# Designing a minibinder against cyclic pyranopterin monophosphate synthase

This site on cyclic pyranopterin monophosphate synthase mixes oil and charge. A helix rich in valine, isoleucine and methionine lies between loops, with lysines, arginines and acidic residues close by. A binder has to cover the nonpolar surface while accommodating polar groups that would otherwise be satisfied by water.

Target sequence: MVDEFTHLDNQGKARMVEINQKPDTSRRAVARGSIYMKANTLQKVKTNEMEKGDVLGVARVAAIMGTKRTGDLIPMCHPLMLTGIEVNFNFDEENCKIDIEVIVKTTGKTGVEMEALTGVSLAALTIYDMCKSIDKTMKIEHIRLAKKSGGQSGEIENE

Starting binder, 65 residues: QEDDEDFTEETFDELVEELGIDYDPDDPDQDPVDRAVARELMRLMQRYANNPERRRTALRILRNL

Predicted starting complex, target first:
């Protein structure tokens, strides 16, 4: 029955059939990025000694809100119903950076790459904002999609 | 009339509303993202229960999201 809508007819129905046949699937995206800072700044974030309080706690909220608000922030993205989100931070004292990872899941017809990327971006900007009074040298770098899975593209990994 | 207690039930409810999240801990169909935000907000506010200046600063930042 659904196959009756998969064939081309005389008016470009193939494009509509392609959309109608895209199944809901479990989809997952992992984005990563880094914020570089002075060793002194990093230590204060790590030991929770910043005057503005828990930098990573606030950044985690900002990241989660960023994934929720991606449809409002990125003009070509529609709002999605997300089924899961995870935000991870790792201190890399040797390279004087905080690594940020946002993992987003949904069930639906579209991927969540932009949600994950937006989450990382807002976490990094929040860390920057809370630390900028004591560190004017910080740089946000390497925001990228690290993994995606689900959908018609299957699984992709980028480090 | 009110003291400067930044984390109260009223302050939490106001922030939840300002952020546009719909949190109902008794709803089994609760949006997982809204639950995650609410849980992290509660954790943050409890962490600074005895430090009103840090709590006020965190709330200001969060309200501007």
């Amino acid at each position: 029955m659904v196959d009756e809508f998969t064939h081309l007819d005389n008016q470009g129905k193939a494009r509509m059939v392609e959309i109608n046949q895209k199944p809901d699937t479990s989809r997952r995206a992992v984005a990563r990025g880094s914020i570089y800072m002075k060793a002194n700044t990093l230590q204060k974030v790590k030991t929770n000694e910043m005057e503005k309080g828990d930098v990573l706690g606030v950044a985690r909220v900002a990241a989660i809100m960023g994934t929720k608000r991606t449809g409002d922030l990125i003009p070509m993205c529609h709002p999605l119903m997300l089924t899961g989100i995870e935000v991870n931070f790792n201190f890399d004292e040797e390279n004087c950076k905080i690594d940020i990872e946002v993992i987003v899941k949904t069930t639906g017809k579209t991927g969540v790459e932009m949600e994950a990327l937006t989450g990382v971006s807002l976490a990094a900007l929040t860390i920057y904002d809370m630390c900028k009074s004591i560190d004017k040298t910080m740089k946000i770098e390497h925001i990228r999609l690290a993994k995606k899975s689900g959908g018609q593209s299957g699984e992709i990994e980028n480090e | 009339q009110e003291d400067d207690e930044d984390f109260t039930e009223e302050t939490f409810d106001e922030l939840v509303e300002e952020l546009g999240i719909d949190y109902d801990p008794d709803d089994p169909d609760q949006d997982p993202v809204d639950r995650a935000v609410a849980r992290e907000l509660m954790r943050l506010m409890q962490r600074y229960a005895n430090n009103p200046e840090r709590r006020r600063t965190a709330l200001r930042i969060l309200r501007n999201l």

All structures and binding outcomes here are computed, and none has been measured experimentally.

At the start, binder helix 2 runs along the target from Asp54 to Lys68 and reaches Leu82 and Thr83. Helix 3 lies against the target's Lys52, Gly53, Val58, Val61 and Met130, while the end of helix 1 meets target Met65. Substitutions are always in the binder, and each design is compared with the working design, the best one found up to that point.

## Asn64Lys

With Asn64Lys, predicted affinity is about level with that of the starting binder. This helix 3 position makes no steady contact with the target as either asparagine or lysine, so the added charge seems to find no partner. The substitution is not adopted here.

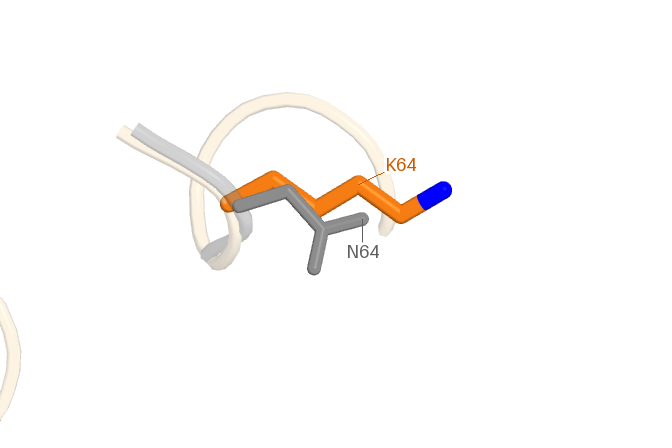
Asn64Lys, with the old side chain in gray and the new in orange; target residues, blue in these close-ups, are too distant to be drawn. Only one of the repeated predictions is pictured each time, with dashes for its possible hydrogen bonds; some don't hold up in repeat predictions, and the text doesn't count them.

## Asn51Asp and Ala58Gln

The binder carrying Asn51Asp and Ala58Gln is predicted to outperform the working design. Binder position 51, in a loop, stays clear of the target. In helix 3, Ala58 only grazes target Val58, whereas Gln58 hydrogen-bonds to the backbone of target Asp54. Binder Leu65 also gains contact with target Val61, while binder Arg54 leaves target Gly53.

An amide long enough to reach the target's main chain is a plausible source of the gain, though the pair is not separated. Both substitutions enter the working design.

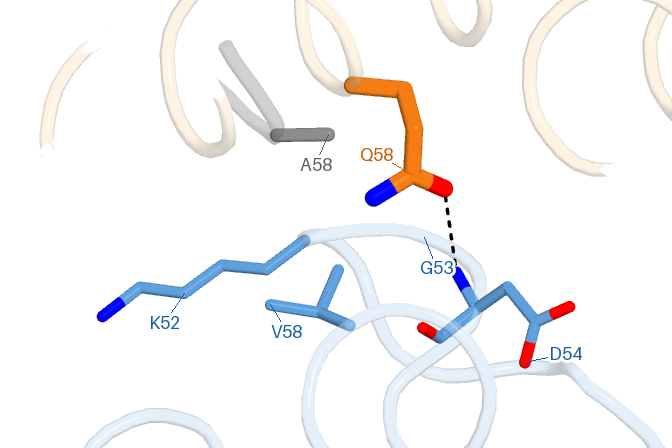
Ala58Gln beside target Lys52, Gly53, Asp54 and Val58.

## Asp29Asn

Asp29Asn is expected to leave the complex essentially unchanged. It removes a negative charge from the loop before helix 2, where neither side chain holds a contact with the target. Asp29 stays.

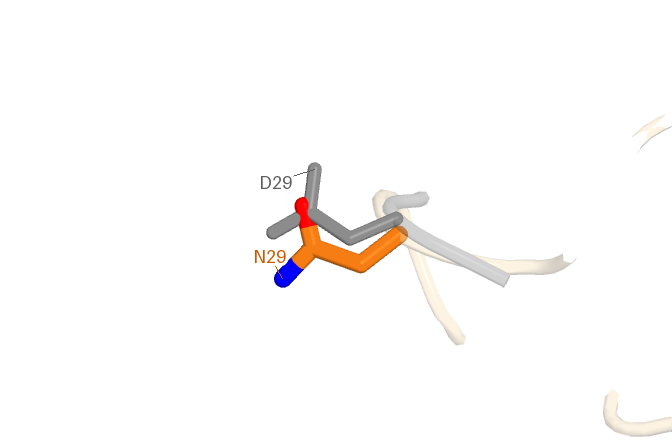
Asp29Asn, with no target residue near enough to draw.

## Ile21Tyr and Ile61Phe

When Ile21Tyr and Ile61Phe are modeled together, the complex is severely destabilized. Beforehand, Ile21 in the loop after helix 1 rests on target Met65, and Ile61 in helix 3 fits against target Lys52, Val58 and Met130. The variant cannot be placed reliably on the target, so its contacts are unknown. Aromatic rings may be too bulky for space that suits isoleucine, but either substitution could be responsible. Both isoleucines stay.

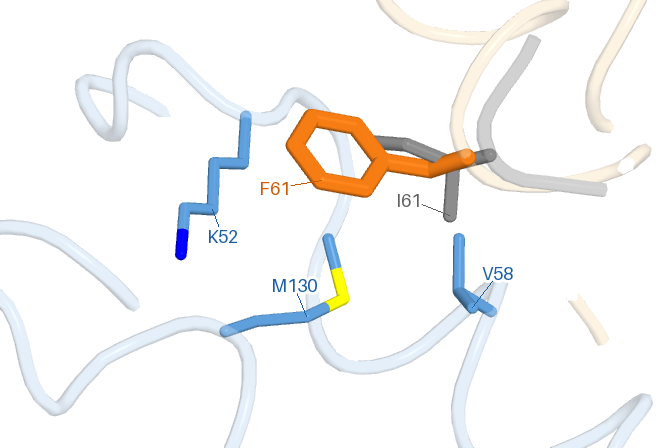
Ile61Phe with target Lys52, Val58 and Met130.

## Arg54Met

For Arg54Met, the prediction is that binding goes up. Arg54, in helix 3, hydrogen-bonds to the backbone of target Asn48; methionine gives this up and lies against target Gly53. Binder Gln58 shifts its hydrogen bond from the backbone of target Asp54 to that of Lys52, and binder Glu40 gains contact with target Val61. Binder Tyr48 loses its hydrogen bond to target Asn48 and its contact with Gly53.

Glycine leaves the backbone open to close approach, and a flexible, uncharged side chain may cover it at a lower desolvation cost than arginine. Met54 is carried forward.

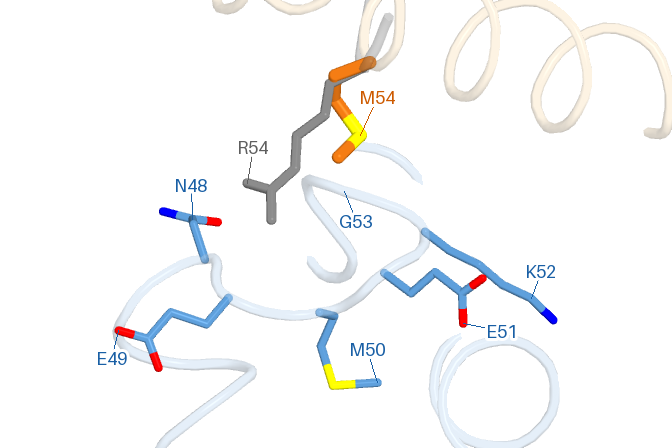
Arg54Met against the target stretch from Asn48 to Gly53.

## Ile21Lys

With Ile21Lys, predicted affinity falls far below that of the working design. Ile21 lies against target Met65 and Lys68, but lysine keeps hold of neither. Binder Val37 also loses target Met65, and binder Glu40 and Leu41 lose target Val61. New contacts, including a salt bridge from binder Asp31 to target Lys68, do not compensate.

A positive charge probably suits this nonpolar spot near a target lysine poorly, and the disturbance appears to spread along helix 2. Ile21 stays.

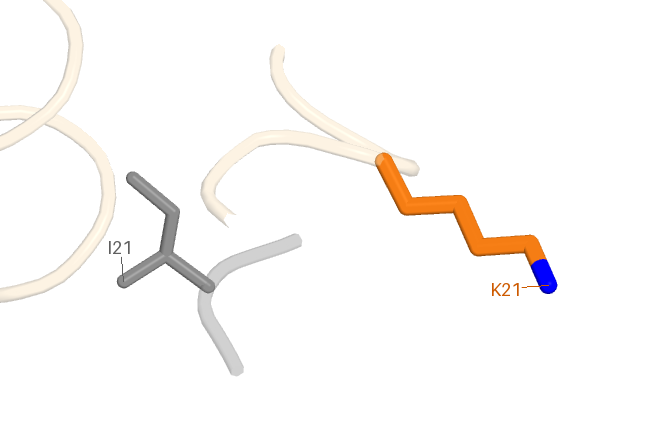
Ile21Lys, with the old binder laid onto the new pose and no target residue close enough to draw.

## Glu40Leu and Arg43Thr

The binder carrying Glu40Leu and Arg43Thr is predicted to underperform the working design. In helix 2, Leu40 still touches target Arg60 and Val61 but cannot form the glutamate's salt bridge with Arg60. Thr43 drops the arginine's salt bridge to target Asp54, along with its unfavorable closeness to Arg60. Binder Ala36 also loses target Ile64, and binder Leu62 loses target Val61.

The decline could come from the lost charge pairs, the loosened packing or the particular side chains introduced; this design cannot distinguish them. Neither substitution is kept.

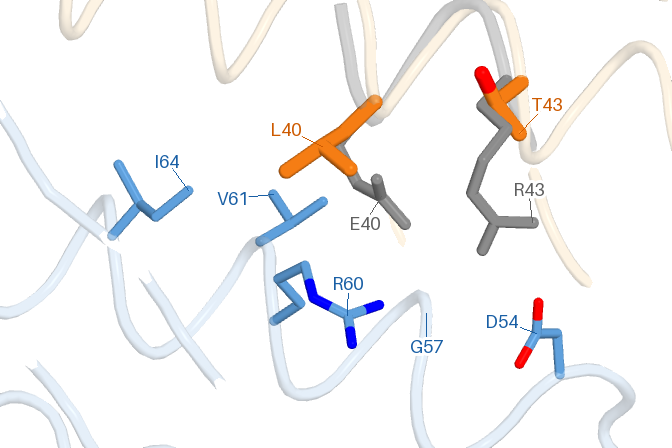
Glu40Leu and Arg43Thr facing target Asp54, Gly57, Arg60, Val61 and Ile64.

## Ile21Val

Ile21Val is expected to make little difference to the complex. The shorter side chain only brushes target Met65 and no longer reaches Lys68. Set beside the lysine result, this suggests that compact, nonpolar character matters more at binder position 21 than the extent of its target contact. The working design keeps isoleucine.

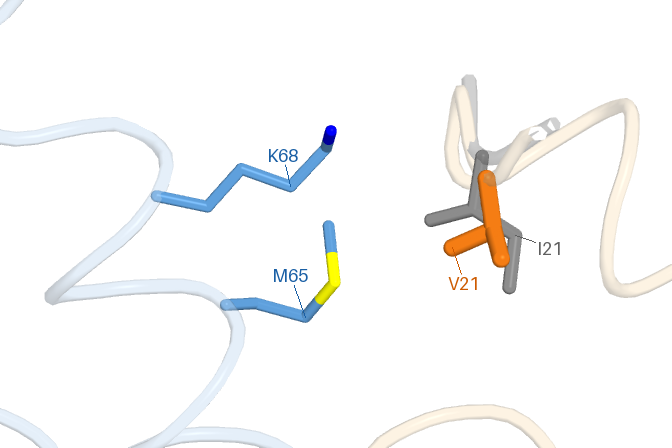
Ile21Val near target Met65 and Lys68.

## Pro32Glu and Ala36Glu

When Pro32Glu and Ala36Glu are modeled, the stability of the complex hardly moves. Early in helix 2, Pro32 sits against target Thr83 and Ala36 against target Ile64. The glutamates make only glancing contact with those residues and form no salt bridges, while binder Val33 picks up target Ile85. These positions may be exposed enough for carboxylates to remain in water. Neither substitution is adopted.

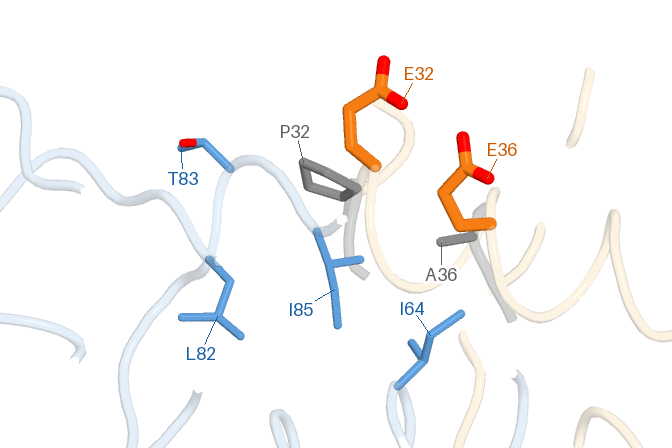
Pro32Glu and Ala36Glu near target Ile64, Leu82, Thr83 and Ile85.

## Leu44His and Gln58Trp

For Leu44His with Gln58Trp, the prediction is that binding drops sharply. In the working design, Leu44 of helix 2 covers target Asp54 and Gly57, while Gln58 touches target Gly53 and hydrogen-bonds to the backbone of Lys52. No trustworthy bound arrangement emerges for the variant. Rigid rings may crowd a region where the binder approaches the target backbone so closely, though neither can be blamed alone. Both are discarded.

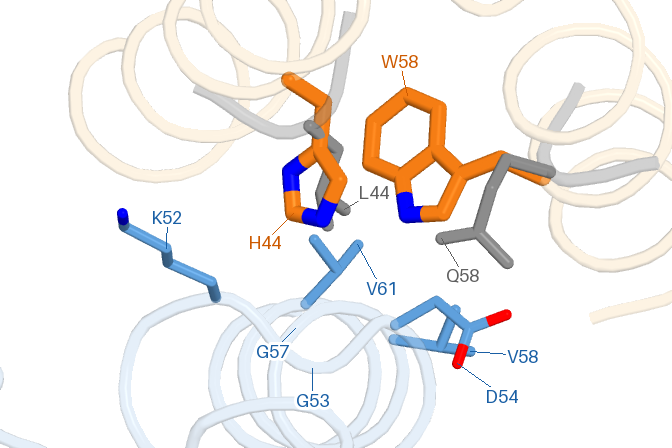
Gln58Trp and Leu44His with target Lys52, Gly53, Asp54, Gly57, Val58 and Val61.

## Val33Ile and Val37Ala

With Val33Ile and Val37Ala, predicted affinity rises above that of the working design. Ile33 keeps the valine's contacts with target Lys68 and Leu82 and extends to Gly84 and Ile85. One turn along helix 2, Ala37 retains target Ile64 but lets go of Met65. Binder Asp31 gains a salt bridge with target Lys68, and binder Leu65 reaches target Met65. Meanwhile binder Ile21 leaves both of those residues, and binder Glu40 leaves target Val61.

Adding bulk at one turn and removing it at the next may seat the helix better against the target strand. The two substitutions are carried forward together.

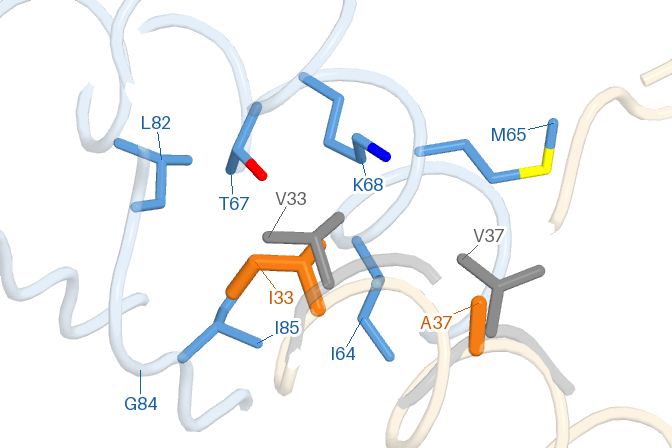
Val33Ile and Val37Ala among target Ile64, Met65, Lys68, Leu82, Gly84 and Ile85.

## Leu41Ile, Leu44Ile and Asn64Lys

The binder carrying Leu41Ile, Leu44Ile and Asn64Lys is predicted to bind more strongly than the working design. In helix 2, Ile41 keeps the leucine's contact with target Val61, and Ile44 stays on target Gly57 and Val58 while leaving Asp54. Binder Lys64 again has no steady partner. Binder Glu40 regains target Val61, and binder Gln58 now hydrogen-bonds to the backbones of both target Lys52 and Asp54.

Asn64Lys made little difference alone in an earlier background, which points tentatively to the isoleucines. Their branching nearer the backbone may fit the target's glycine and valines more closely. All three join the working design.

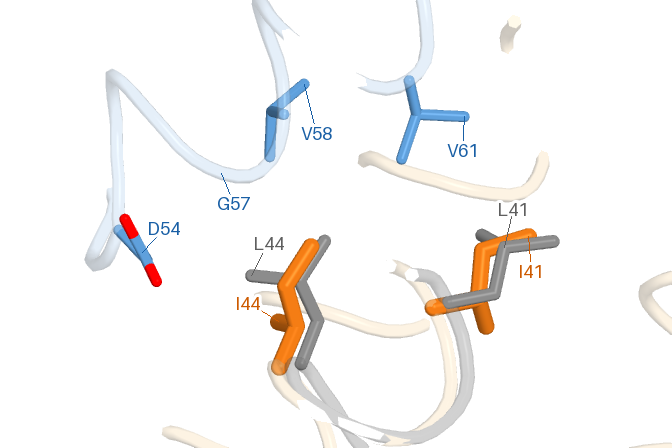
Leu44Ile and Leu41Ile against target Asp54, Gly57, Val58 and Val61.

## Pro32His and Gln58Tyr

Pro32His with Gln58Tyr is expected to weaken the complex greatly. His32 keeps the proline's contact with target Thr83 and adds Leu82. Tyr58 preserves the backbone hydrogen bonds to target Lys52 and Asp54, and trades contact with Gly53 for Lys52 and Val58. Elsewhere, binder Leu19 loses target Met65, Asp31 loses its salt bridge to target Lys68, and Ile33 loses target Gly84, although binder Ile21 and Glu40 gain packing.

The local contacts do not explain so large a drop. The rings may shift the binder as a whole, and neither is kept.

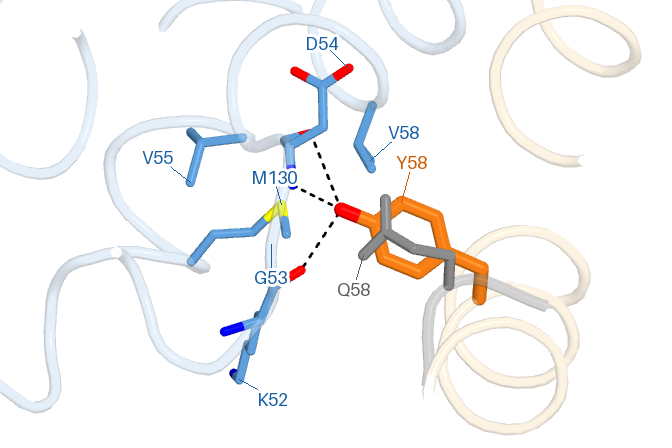
Gln58Tyr with target Lys52, Gly53, Asp54, Val55, Val58 and Met130.

## Gln1Ser

When Gln1Ser is modeled, the complex is practically unaffected. The binder's N-terminal residue has no lasting contact with the target in either form. Gln1 stays.

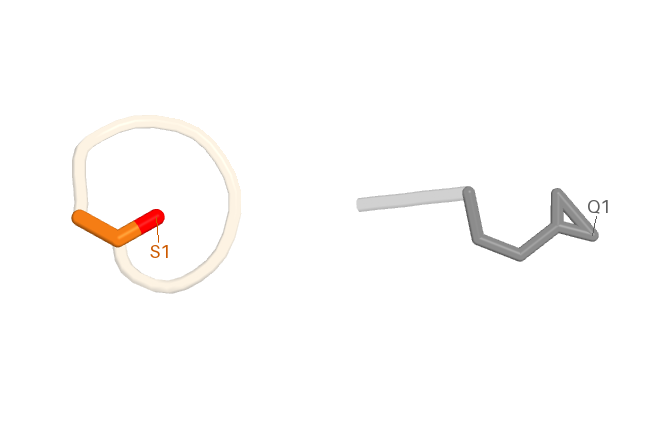
Gln1Ser, with the old binder laid onto the new pose and no target residue within drawing range.

## Thr57Lys and Leu59Phe

For Thr57Lys with Leu59Phe, predicted binding is flat. In helix 3, Thr57 skims target Glu51 and Lys52, while lysine reaches far enough to hydrogen-bond to the Glu51 backbone. Binder position 59 stays off the target as leucine or phenylalanine. The new bond may simply replace one to water. The working design is unchanged.

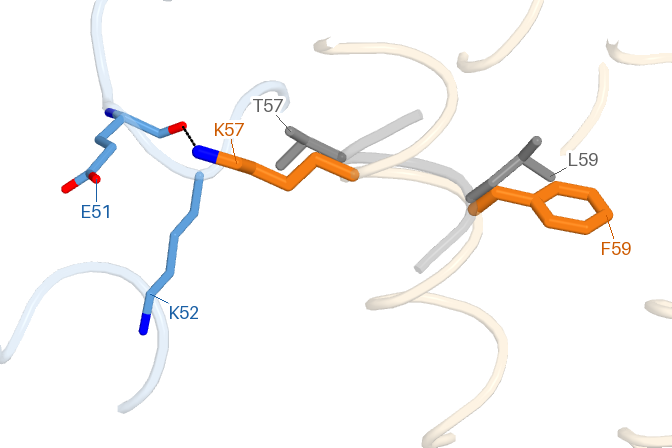
Thr57Lys and Leu59Phe, shown with target Glu51 and Lys52.

## Glu40Ala and Arg43Glu

With Glu40Ala and Arg43Glu, predicted affinity roughly matches that of the working design. Ala40 still touches target Arg60 but loses the salt bridge and the contacts with Gly57 and Val61. Glu43 has no steady contact, so both the bridge to target Asp54 and the like-charge approach to Arg60 disappear. Binder Gly20 gains a backbone hydrogen bond to target Lys68 and Ile21 returns to target Met65, while binder Leu19, Asp31 and Ala36 lose contacts.

The salt bridges from positions 40 and 43 therefore look dispensable in this background, and their loss alone is a doubtful explanation for the Glu40Leu and Arg43Thr result. Neither substitution is adopted.

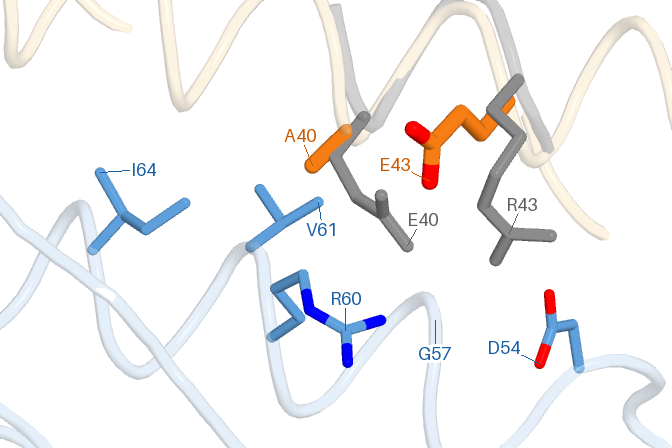
Glu40Ala and Arg43Glu opposite target Asp54, Gly57, Arg60, Val61 and Ile64.

## Asn50Gly, Arg56Gln and Thr57Lys

The binder carrying Asn50Gly, Arg56Gln and Thr57Lys is predicted to bind about as well as the working design. Binder positions 50, in a loop, and 56, in helix 3, have no steady target contact before or after. Lys57 again hydrogen-bonds to the backbone of target Glu51, again without evident benefit. None of the three is kept.

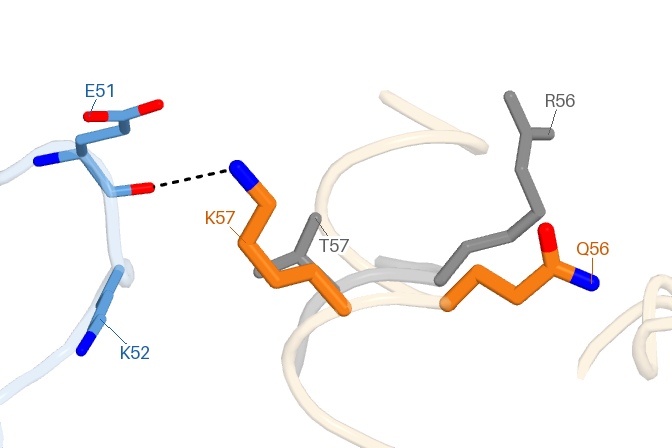
Thr57Lys and Arg56Gln, shown with target Glu51 and Lys52.

## The final design and what the target favors

The best design overall carries Val33Ile, Val37Ala, Leu41Ile, Leu44Ile, Asn51Asp, Arg54Met, Ala58Gln and Asn64Lys. It is predicted to bind far better than the starting binder, and its interface is modeled with confidence.

Final sequence: QEDDEDFTEETFDELVEELGIDYDPDDPDQDPIDRAAAREIMRIMQRYANDPEMRRTQLRILRKL

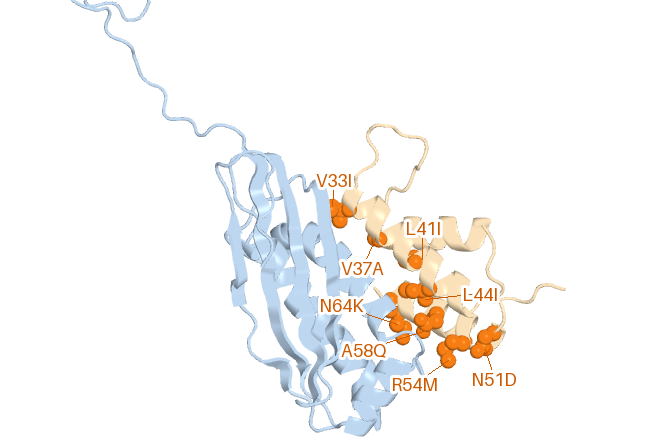
The final complex, with the target in pale blue, the binder in pale orange and side chains that differ from the start as orange spheres.

The predictions favor a compact aliphatic face on binder helix 2: Ile33 against target Leu82, Gly84 and Ile85, a small Ala37 against Ile64, and Ile41 and Ile44 over the target's Val61, Val58 and Gly57. Binder Ile61 extends this surface to target Met130, and binder Leu65 covers target Val61, Ala62 and Met65. At the target loop from Lys52 to Asp54, they favor flexible, uncharged side chains, with binder Met54 for packing and Gln58 for backbone hydrogen bonds.

Charge pairs line the edges, with binder Asp31 and Asp34 meeting target Lys68 and binder Arg47 meeting target Asp54. Those made by binder Glu40 and Arg43 can be given up, though the leucine and threonine pair is unfavorable. Changes at binder positions 1, 29, 50, 56, 57 and 59 offer little predicted gain.

The predictions favor isoleucine or valine at binder position 21 and argue strongly against lysine there. They also discourage aromatic rings at binder positions 21, 32, 44, 58 and 61, with the caveat that these were only modeled in pairs.